# Redesigning an antibody Fv against an Actinomycetota primosomal protein

The target is a primosomal protein from Actinomycetota, possibly a single domain of it: MAQDPRNALSQLMAALERHLEAVSSKRNDDDATVEQAYYQLEDAFLNYEEALGEKYGEYLPIALAEDEE

The starting Fv, with heavy and light chains each numbered sequentially: VH: QVQLPESGPRLVKPSETLSLTCSVSGESVSTLGVYWTWIRQHPGKGLEWIGNILNGGIKSYSPSLKTRLTISIDTSKNQFYLRLNSATAADTAVYYCARSAYIRDSSGKLNRVMSVWGQGTTVTVSS VL: DIVMTQSPLSLPVTPGEPASISCRSSQSVLNQFGKNYLDWYLQKPGQSPQLLIYLASKRFSGVPDRFSGSGSGTYFTLKISRVEAEDVGVYYCMQTLEFPRTFGQGTKVEIK

The predicted pose of the binder on its target:
Amino acid sequence: MAQDPRNALSQLMAALERHLEAVSSKRNDDDATVEQAYYQLEDAFLNYEEALGEKYGEYLPIALAEDEE
Amino acid sequence: QVQLPESGPRLVKPSETLSLTCSVSGESVSTLGVYWTWIRQHPGKGLEWIGNILNGGIKSYSPSLKTRLTISIDTSKNQFYLRLNSATAADTAVYYCARSAYIRDSSGKLNRVMSVWGQGTTVTVSS
Amino acid sequence: DIVMTQSPLSLPVTPGEPASISCRSSQSVLNQFGKNYLDWYLQKPGQSPQLLIYLASKRFSGVPDRFSGSGSGTYFTLKISRVEAEDVGVYYCMQTLEFPRTFGQGTKVEIK
């Protein structure tokens, strides 16, 4: 079930902040914290695009890594 | 179409470094949002995820291999690599590279899938 | 690590009959947004694995509709409504909720 886009946006903003903190605090040789933050950011991003599409029919300008012809 | 042929020595001596190359064609290894992935399969056993690298150098490694494992990208050659130090007979396996990336499903939603795999290369660790 | 356990490990089938494979996870693979991060692969003899099902129930492009996935949380099922000779091979589930990614042990489907 898609969230309200405003709530999904807030979650995405928080995930972006957590990811930046993780990247800026990164210790050498162990990316686990950065990877976890990246994965959580990915989930929040997809959730926001889903909420936006469902309520308003609007999609983000994302290039697909794998296109169908 | 994206293709991921693996290459490298097929026979590795114990204690030496197992090194493999995945050559990426049909797409840049720099494409955003792609996990460039290594997976292996031991003789008569199932699949084991080894690790992946995101564009920009962010890496994730299997905890059981982490102390011996390096995954890296060379953007100029459009390749990514597996290096596994201090090889033992337990590292004998078929090694696959794979690409985890977004697709857009029939309802227009983005989803991550690992749908492109190399053909696999057999590495034997033996005296 | 999330341990994935498949059943059965060996599944002899007769062409035309249904087949069912289960996959259990040691903890939920449902994310905070209600998505089940569980994929199914088929590795045909002598081939690389190929994706069949993603997010527990979505068929990947080109996968025949005789394949279906279902389940949520910790228990998942892959069904083949009518097995064909080309469906032989080893089937794997894989969780993608967290790192490390982990596979089930595999289920070998073969014609009896």

All structures and binding effects described here are computed predictions rather than measurements.

## Heavy Ser60Lys

Heavy Ser60, in CDR-H2, hydrogen bonds to target Glu35. With lysine there, the variant ranks worse than the parent sequence, meaning the best design so far. No reliable binding pose emerges, so the cause is uncertain, but a nearby acid evidently does not guarantee that a positive charge helps.

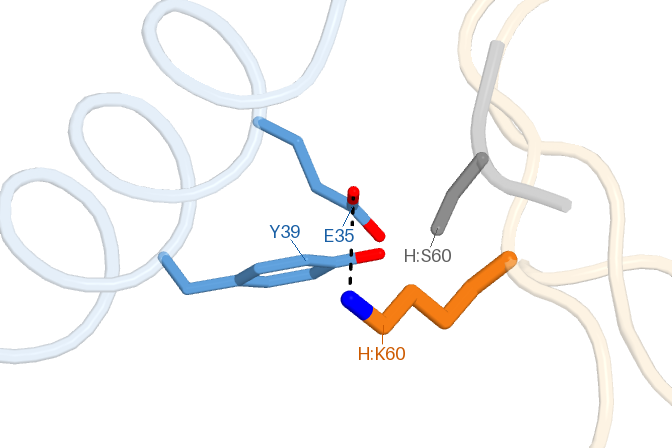
Heavy Ser60Lys, with the old side chain in gray, the new one in orange, and target Glu35 and Tyr39 in blue. These views use one predicted model apiece and draw its polar contacts as dashes; some don't hold up in repeat predictions, and the text doesn't count them.

## Heavy Arg104Lys and Lys109Arg

In CDR-H3, heavy Arg104 forms a salt bridge with target Glu49 and rests against Leu64, while heavy Lys109 pairs with target Glu50. Swapping the two side chains ranks worse. The complex cannot be placed with confidence, though with charge preserved, side-chain shape may be what matters.

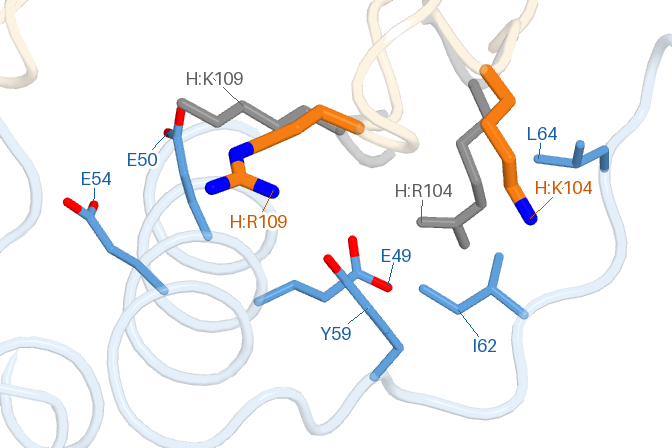
Heavy Arg104Lys and Lys109Arg laid onto the parent's pose, near target Glu49, Glu50 and Leu64.

## Light Phe33Tyr and Thr96Met

Light Phe33, in CDR-L1, lies against target Gln11, Asp43, Ala44 and Asn47. Light Thr96, in CDR-L3, has no consistent partner. Together, the mutations rank worse.

Light Tyr33 keeps the same neighbors, and both light Arg101 and the backbone of light Met96 hydrogen bond to target Tyr39. However, heavy Tyr35 loses its hydrogen bond to target Glu42, and heavy Leu110 leaves target Glu49. These losses may outweigh the gains.

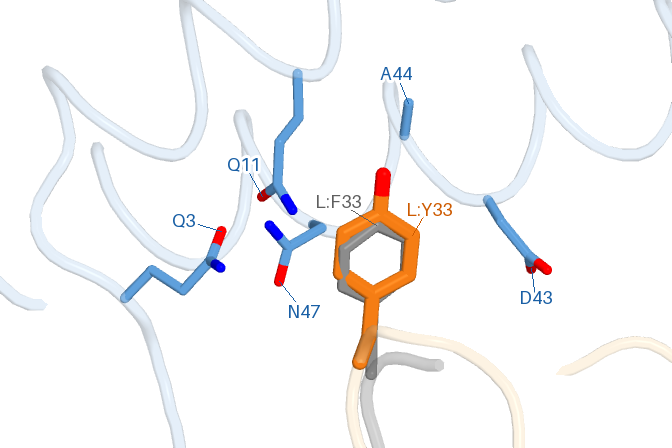
Light Phe33Tyr among target Gln11, Asp43, Ala44 and Asn47.

## Light Phe33Tyr, Thr96Asp and Leu97Tyr

The same ring mutation now comes with changes at light Thr96 and Leu97, neither of which steadily touches the target. This variant ranks about level with the parent sequence, which is kept.

Light Tyr33 covers target Asp43, Ala44 and Asn47 but not Gln11, and the new CDR-L3 residues remain unengaged. Heavy Leu110 again leaves target Glu49, but heavy Tyr35 keeps its bond to target Glu42 and now packs against it, possibly explaining the milder result.

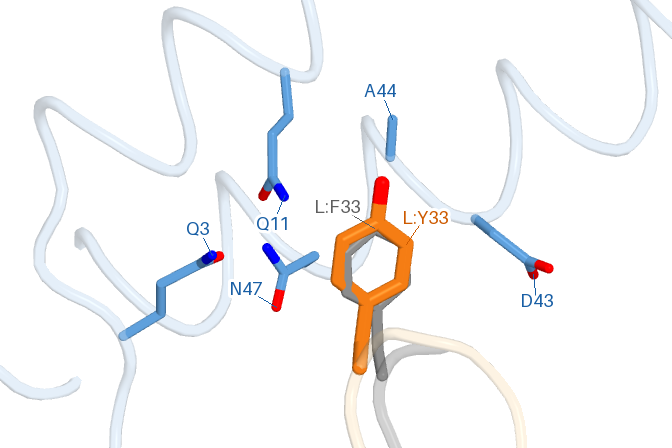
Light Phe33Tyr in the triple variant, beside target Asp43, Ala44 and Asn47.

## Heavy Lys109Trp and light Phe33Trp

Tryptophan replaces both heavy Lys109, a partner of target Glu50, and light Phe33, the ring over target Asp43 and Ala44. The result ranks worse.

Heavy Trp109 spreads across target Glu50, Gly53 and Glu54, hydrogen bonding to the last, while light Trp33 reaches target Ala8 and leaves Asp43. Heavy Thr31 and Leu110 also lose packing. Larger rings may be poor compensation for a lost salt bridge on this acidic surface.

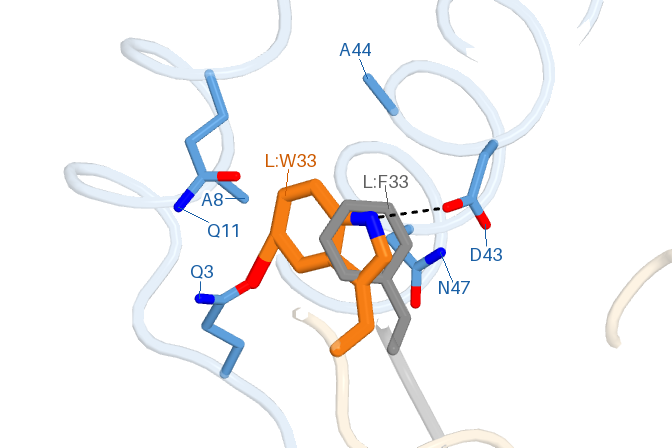
Light Phe33Trp with target Ala8, Gln11, Asp43, Ala44 and Asn47.

## Light Asn31Tyr

Light Asn31, in CDR-L1, only grazes target Asp43. Tyrosine in its place ranks worse and yields no dependable model of the complex. The ring may be too bulky, but there are no contacts to confirm that.

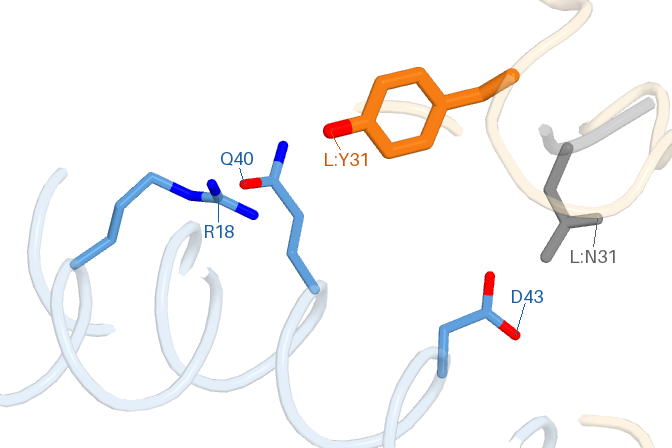
Light Asn31Tyr near target Arg18, Gln40 and Asp43.

## Heavy Asn111Arg

Heavy Asn111 sits in CDR-H3 without a steady target contact. Mutated to arginine, it gives a variant that ranks better and becomes the parent sequence.

Heavy Arg111 forms a salt bridge with target Glu50, taking over from heavy Lys109. Light Tyr54 and Ser61 gain hydrogen bonds to target Glu68, although heavy Thr31 slips off target Ala65. The long, positive side chain probably helps by reaching an acid that asparagine could not.

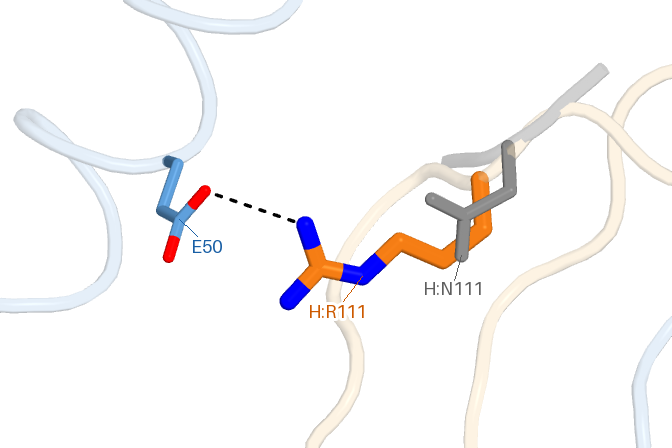
Heavy Asn111Arg and target Glu50.

## Heavy Arg111Tyr and light Tyr37Met

This variant replaces that new partner of target Glu50 along with light Tyr37, a CDR-L1 residue that touches and hydrogen bonds to target Asp43. It ranks worse.

Neither replacement holds a steady contact. Heavy Lys109 resumes its salt bridge with target Glu50, but that seems insufficient to offset the loss of two side chains that engage acids.

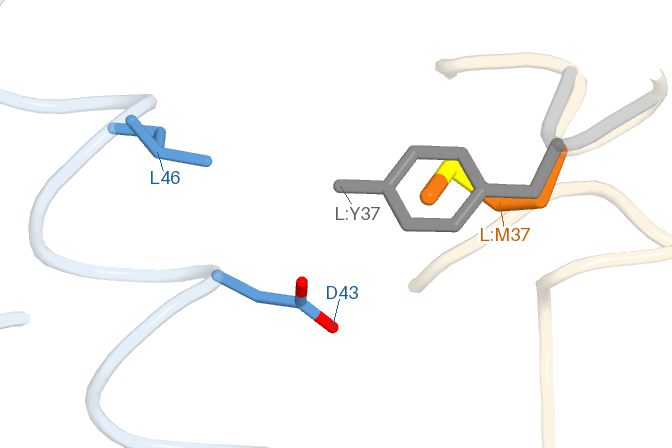
Light Tyr37Met near target Asp43 and Leu46.

## Heavy Leu32Ile and Lys109Arg

Heavy Leu32, in CDR-H1, has no regular partner, while heavy Lys109 now leans on target Glu50 and pairs with Glu54. The ranking is essentially unchanged, and neither mutation is adopted here.

Heavy Arg109 keeps that salt bridge and also touches target Gly53. Elsewhere, contacts appear at target Ile62 and Glu49 and disappear at Glu68, which may be an even trade.

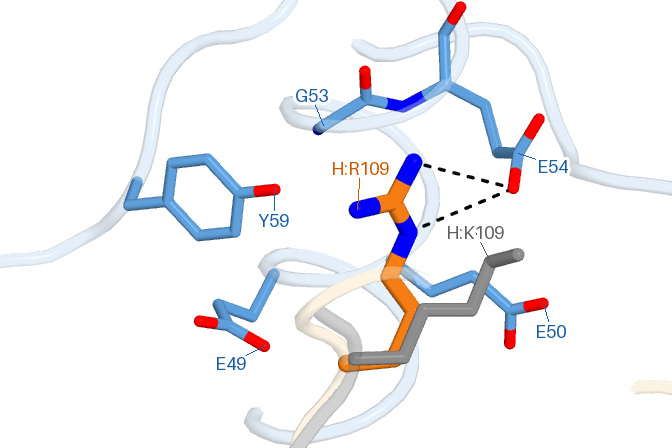
Heavy Lys109Arg beside target Glu50, Gly53 and Glu54.

## Heavy Leu54Ile, Lys109Arg and Leu110Arg

Heavy Lys109Arg returns with two companions. Heavy Leu54, in CDR-H2, contacts target Tyr38, and heavy Leu110, in CDR-H3, sits among target Phe45, Leu46, Glu49 and Leu64. The combination ranks better, and all three mutations enter the parent sequence.

Heavy Ile54 touches both target Tyr38 and Tyr39. Heavy Arg110 stays against target Leu46 and Leu64, hydrogen bonds to the backbone of Ile62, and takes over the Glu49 salt bridge from heavy Arg104. Arginine plausibly suits this mixed patch because its hydrocarbon stem can pack while its charged tip finds oxygens. Still, no variant isolates its contribution.

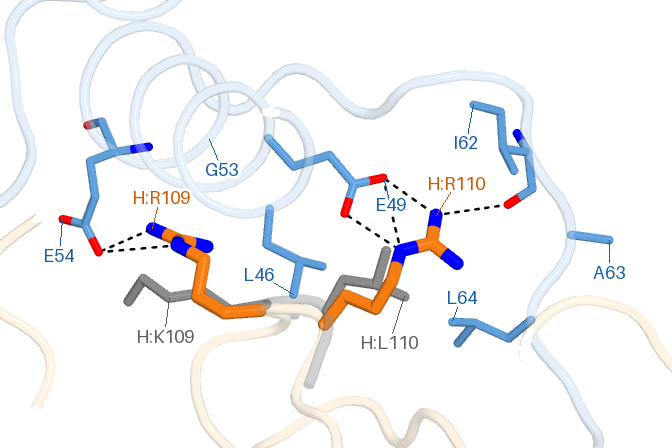
Heavy Leu110Arg and Lys109Arg with target Leu46, Glu49, Glu54, Ile62 and Leu64.

## Heavy Val34Glu, light Lys35Arg and light Tyr37Thr

Heavy Val34, in CDR-H1, brushes target Ala65. In CDR-L1, light Lys35 pairs with target Glu50 and light Tyr37 bonds to target Asp43. Changing all three ranks far worse.

Light Arg35 preserves its salt bridge, but heavy Glu34 and light Thr37 find no steady partners, and heavy-chain contacts with target Ala65 and Asp67 are lost. Likely liabilities are the added negative charge near an acidic target and a threonine too short to reach Asp43.

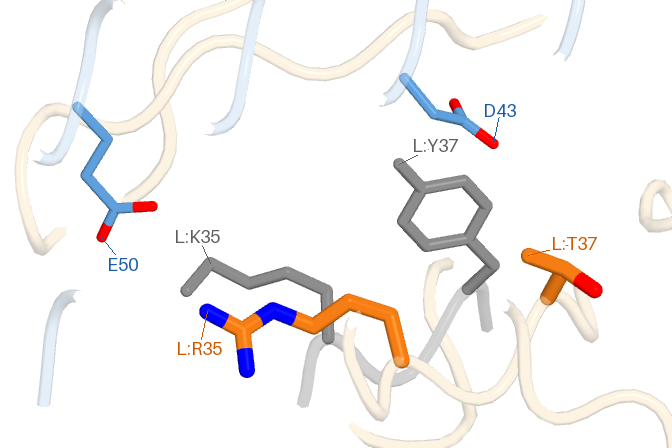
Light Lys35Arg and Tyr37Thr with target Asp43 and Glu50.

## Heavy Lys59Ile and light Tyr37Trp

Heavy Lys59, in CDR-H2, makes only glancing contact with target Glu35, whereas light Tyr37 has its hydrogen bond to target Asp43. This pair of mutations ranks worse.

Heavy Ile59 remains peripheral, and light Trp37 merely skims target Asp43. Losing the tyrosine hydroxyl may be the cost, even though light Asn31 picks up a hydrogen bond to the same acid.

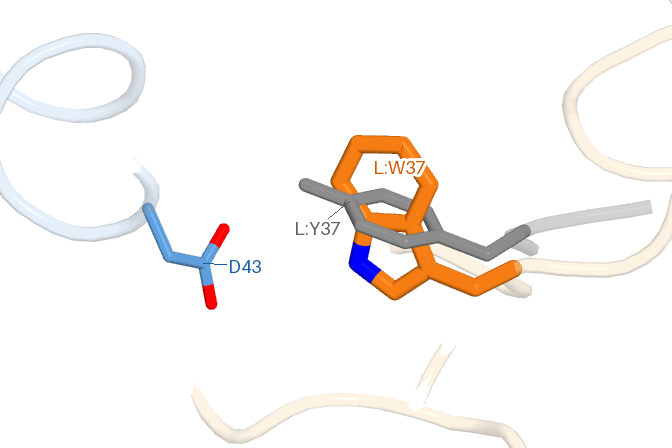
Light Tyr37Trp beside target Asp43.

## Heavy Thr31Val and light Tyr37Arg

Heavy Thr31, in CDR-H1, is again resting on target Ala65, and light Tyr37 still engages target Asp43. With valine and arginine in their places, the variant ranks better and becomes the parent sequence.

Light Arg37 forms a salt bridge with target Asp43. Heavy Val31 stays on target Ala65, and heavy Leu32 gains a backbone-to-backbone hydrogen bond to that residue. A charge pair could explain why this variant fares better than those with methionine, threonine or tryptophan at light 37, though the valine may share the credit.

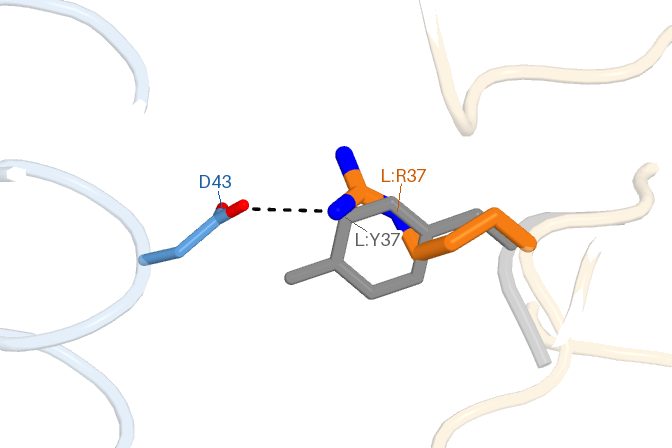
Light Tyr37Arg beside target Asp43.

## Heavy Arg99Ser and Arg109Asn

In CDR-H3, heavy Arg99 and Arg109 form salt bridges with target Asp67 and Glu54, respectively. Replacing both leaves the ranking about the same, so the parent sequence stands.

Heavy Ser99 scarcely reaches target Asp67, while heavy Asn109 touches target Glu50 and hydrogen bonds to Glu54. Heavy Arg110 and Ser115 lose hydrogen bonds, and light Ser61 gains contact with target Glu69. These contacts do not explain why the losses cost so little.

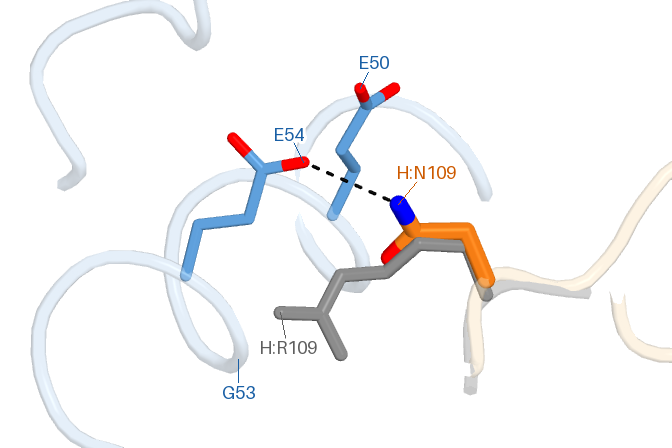
Heavy Arg109Asn with target Glu50, Gly53 and Glu54.

## Heavy Leu32Ile

Heavy Leu32 now hydrogen bonds to target Ala65, backbone to backbone. Isoleucine ranks on a par with it and is not carried forward. The bond survives, as expected for a main-chain contact, and new packing against target Leu64 apparently adds little.

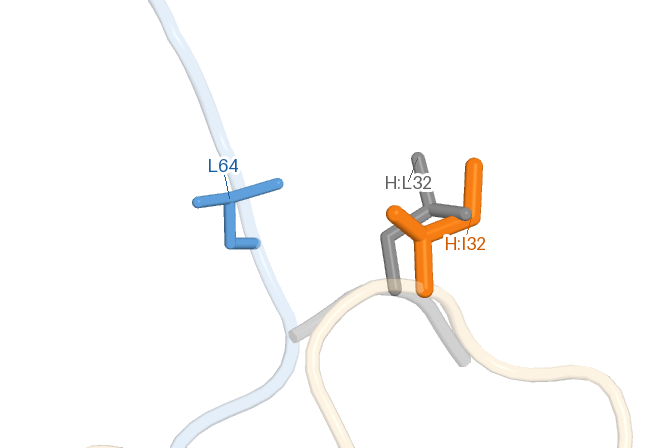
Heavy Leu32Ile next to target Leu64.

## The resulting design

The best design carries heavy Thr31Val, Leu54Ile, Lys109Arg, Leu110Arg and Asn111Arg, plus light Tyr37Arg. It ranks far better than the starting Fv in predicted binding, and its interface is confidently modelled.

Its sequence is: VH: QVQLPESGPRLVKPSETLSLTCSVSGESVSVLGVYWTWIRQHPGKGLEWIGNIINGGIKSYSPSLKTRLTISIDTSKNQFYLRLNSATAADTAVYYCARSAYIRDSSGRRRRVMSVWGQGTTVTVSS VL: DIVMTQSPLSLPVTPGEPASISCRSSQSVLNQFGKNRLDWYLQKPGQSPQLLIYLASKRFSGVPDRFSGSGSGTYFTLKISRVEAEDVGVYYCMQTLEFPRTFGQGTKVEIK

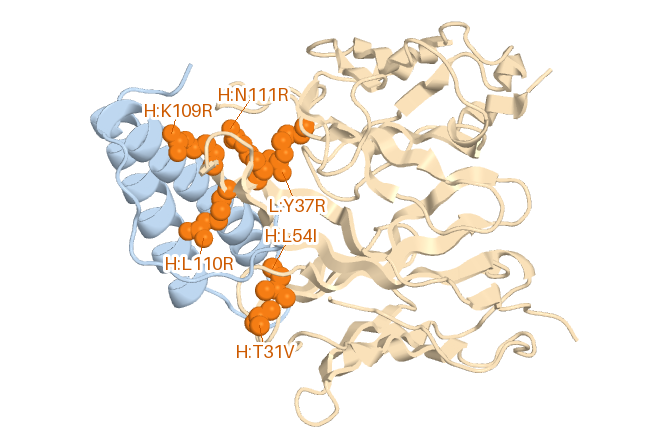
The whole complex, with the target in pale blue, the Fv in pale orange and the mutated side chains as orange spheres.

## What this target wants from a binder

The predictions favor long, positive side chains aimed at the acids on the target's helical surface. Heavy Arg110, Arg111 and Arg112 meet target Glu49, Glu50 and Glu42, while light Lys35 and Arg37 meet target Glu50 and Asp43. Heavy Arg111 has the cleanest support, having improved the ranking alone. Heavy Arg99 and Arg109 appear more dispensable.

Around these charges, the models favor aromatic and branched hydrophobic residues: heavy Ile54 and Ile58 on target Tyr38 and Tyr39, light Phe99 on target Tyr39, light Phe33 on target Ala44 and Asn47, and heavy Val31 on target Ala65. Heavy Tyr35 and Tyr102 supply hydrogen bonds to target Glu42.

The predictions disfavor lysine at heavy 60 and tyrosine at light 31. Combined mutations also argue, less directly, against tryptophans at heavy 109 and light 33, an acid at heavy 34, and any residue at light 37 that lets go of target Asp43.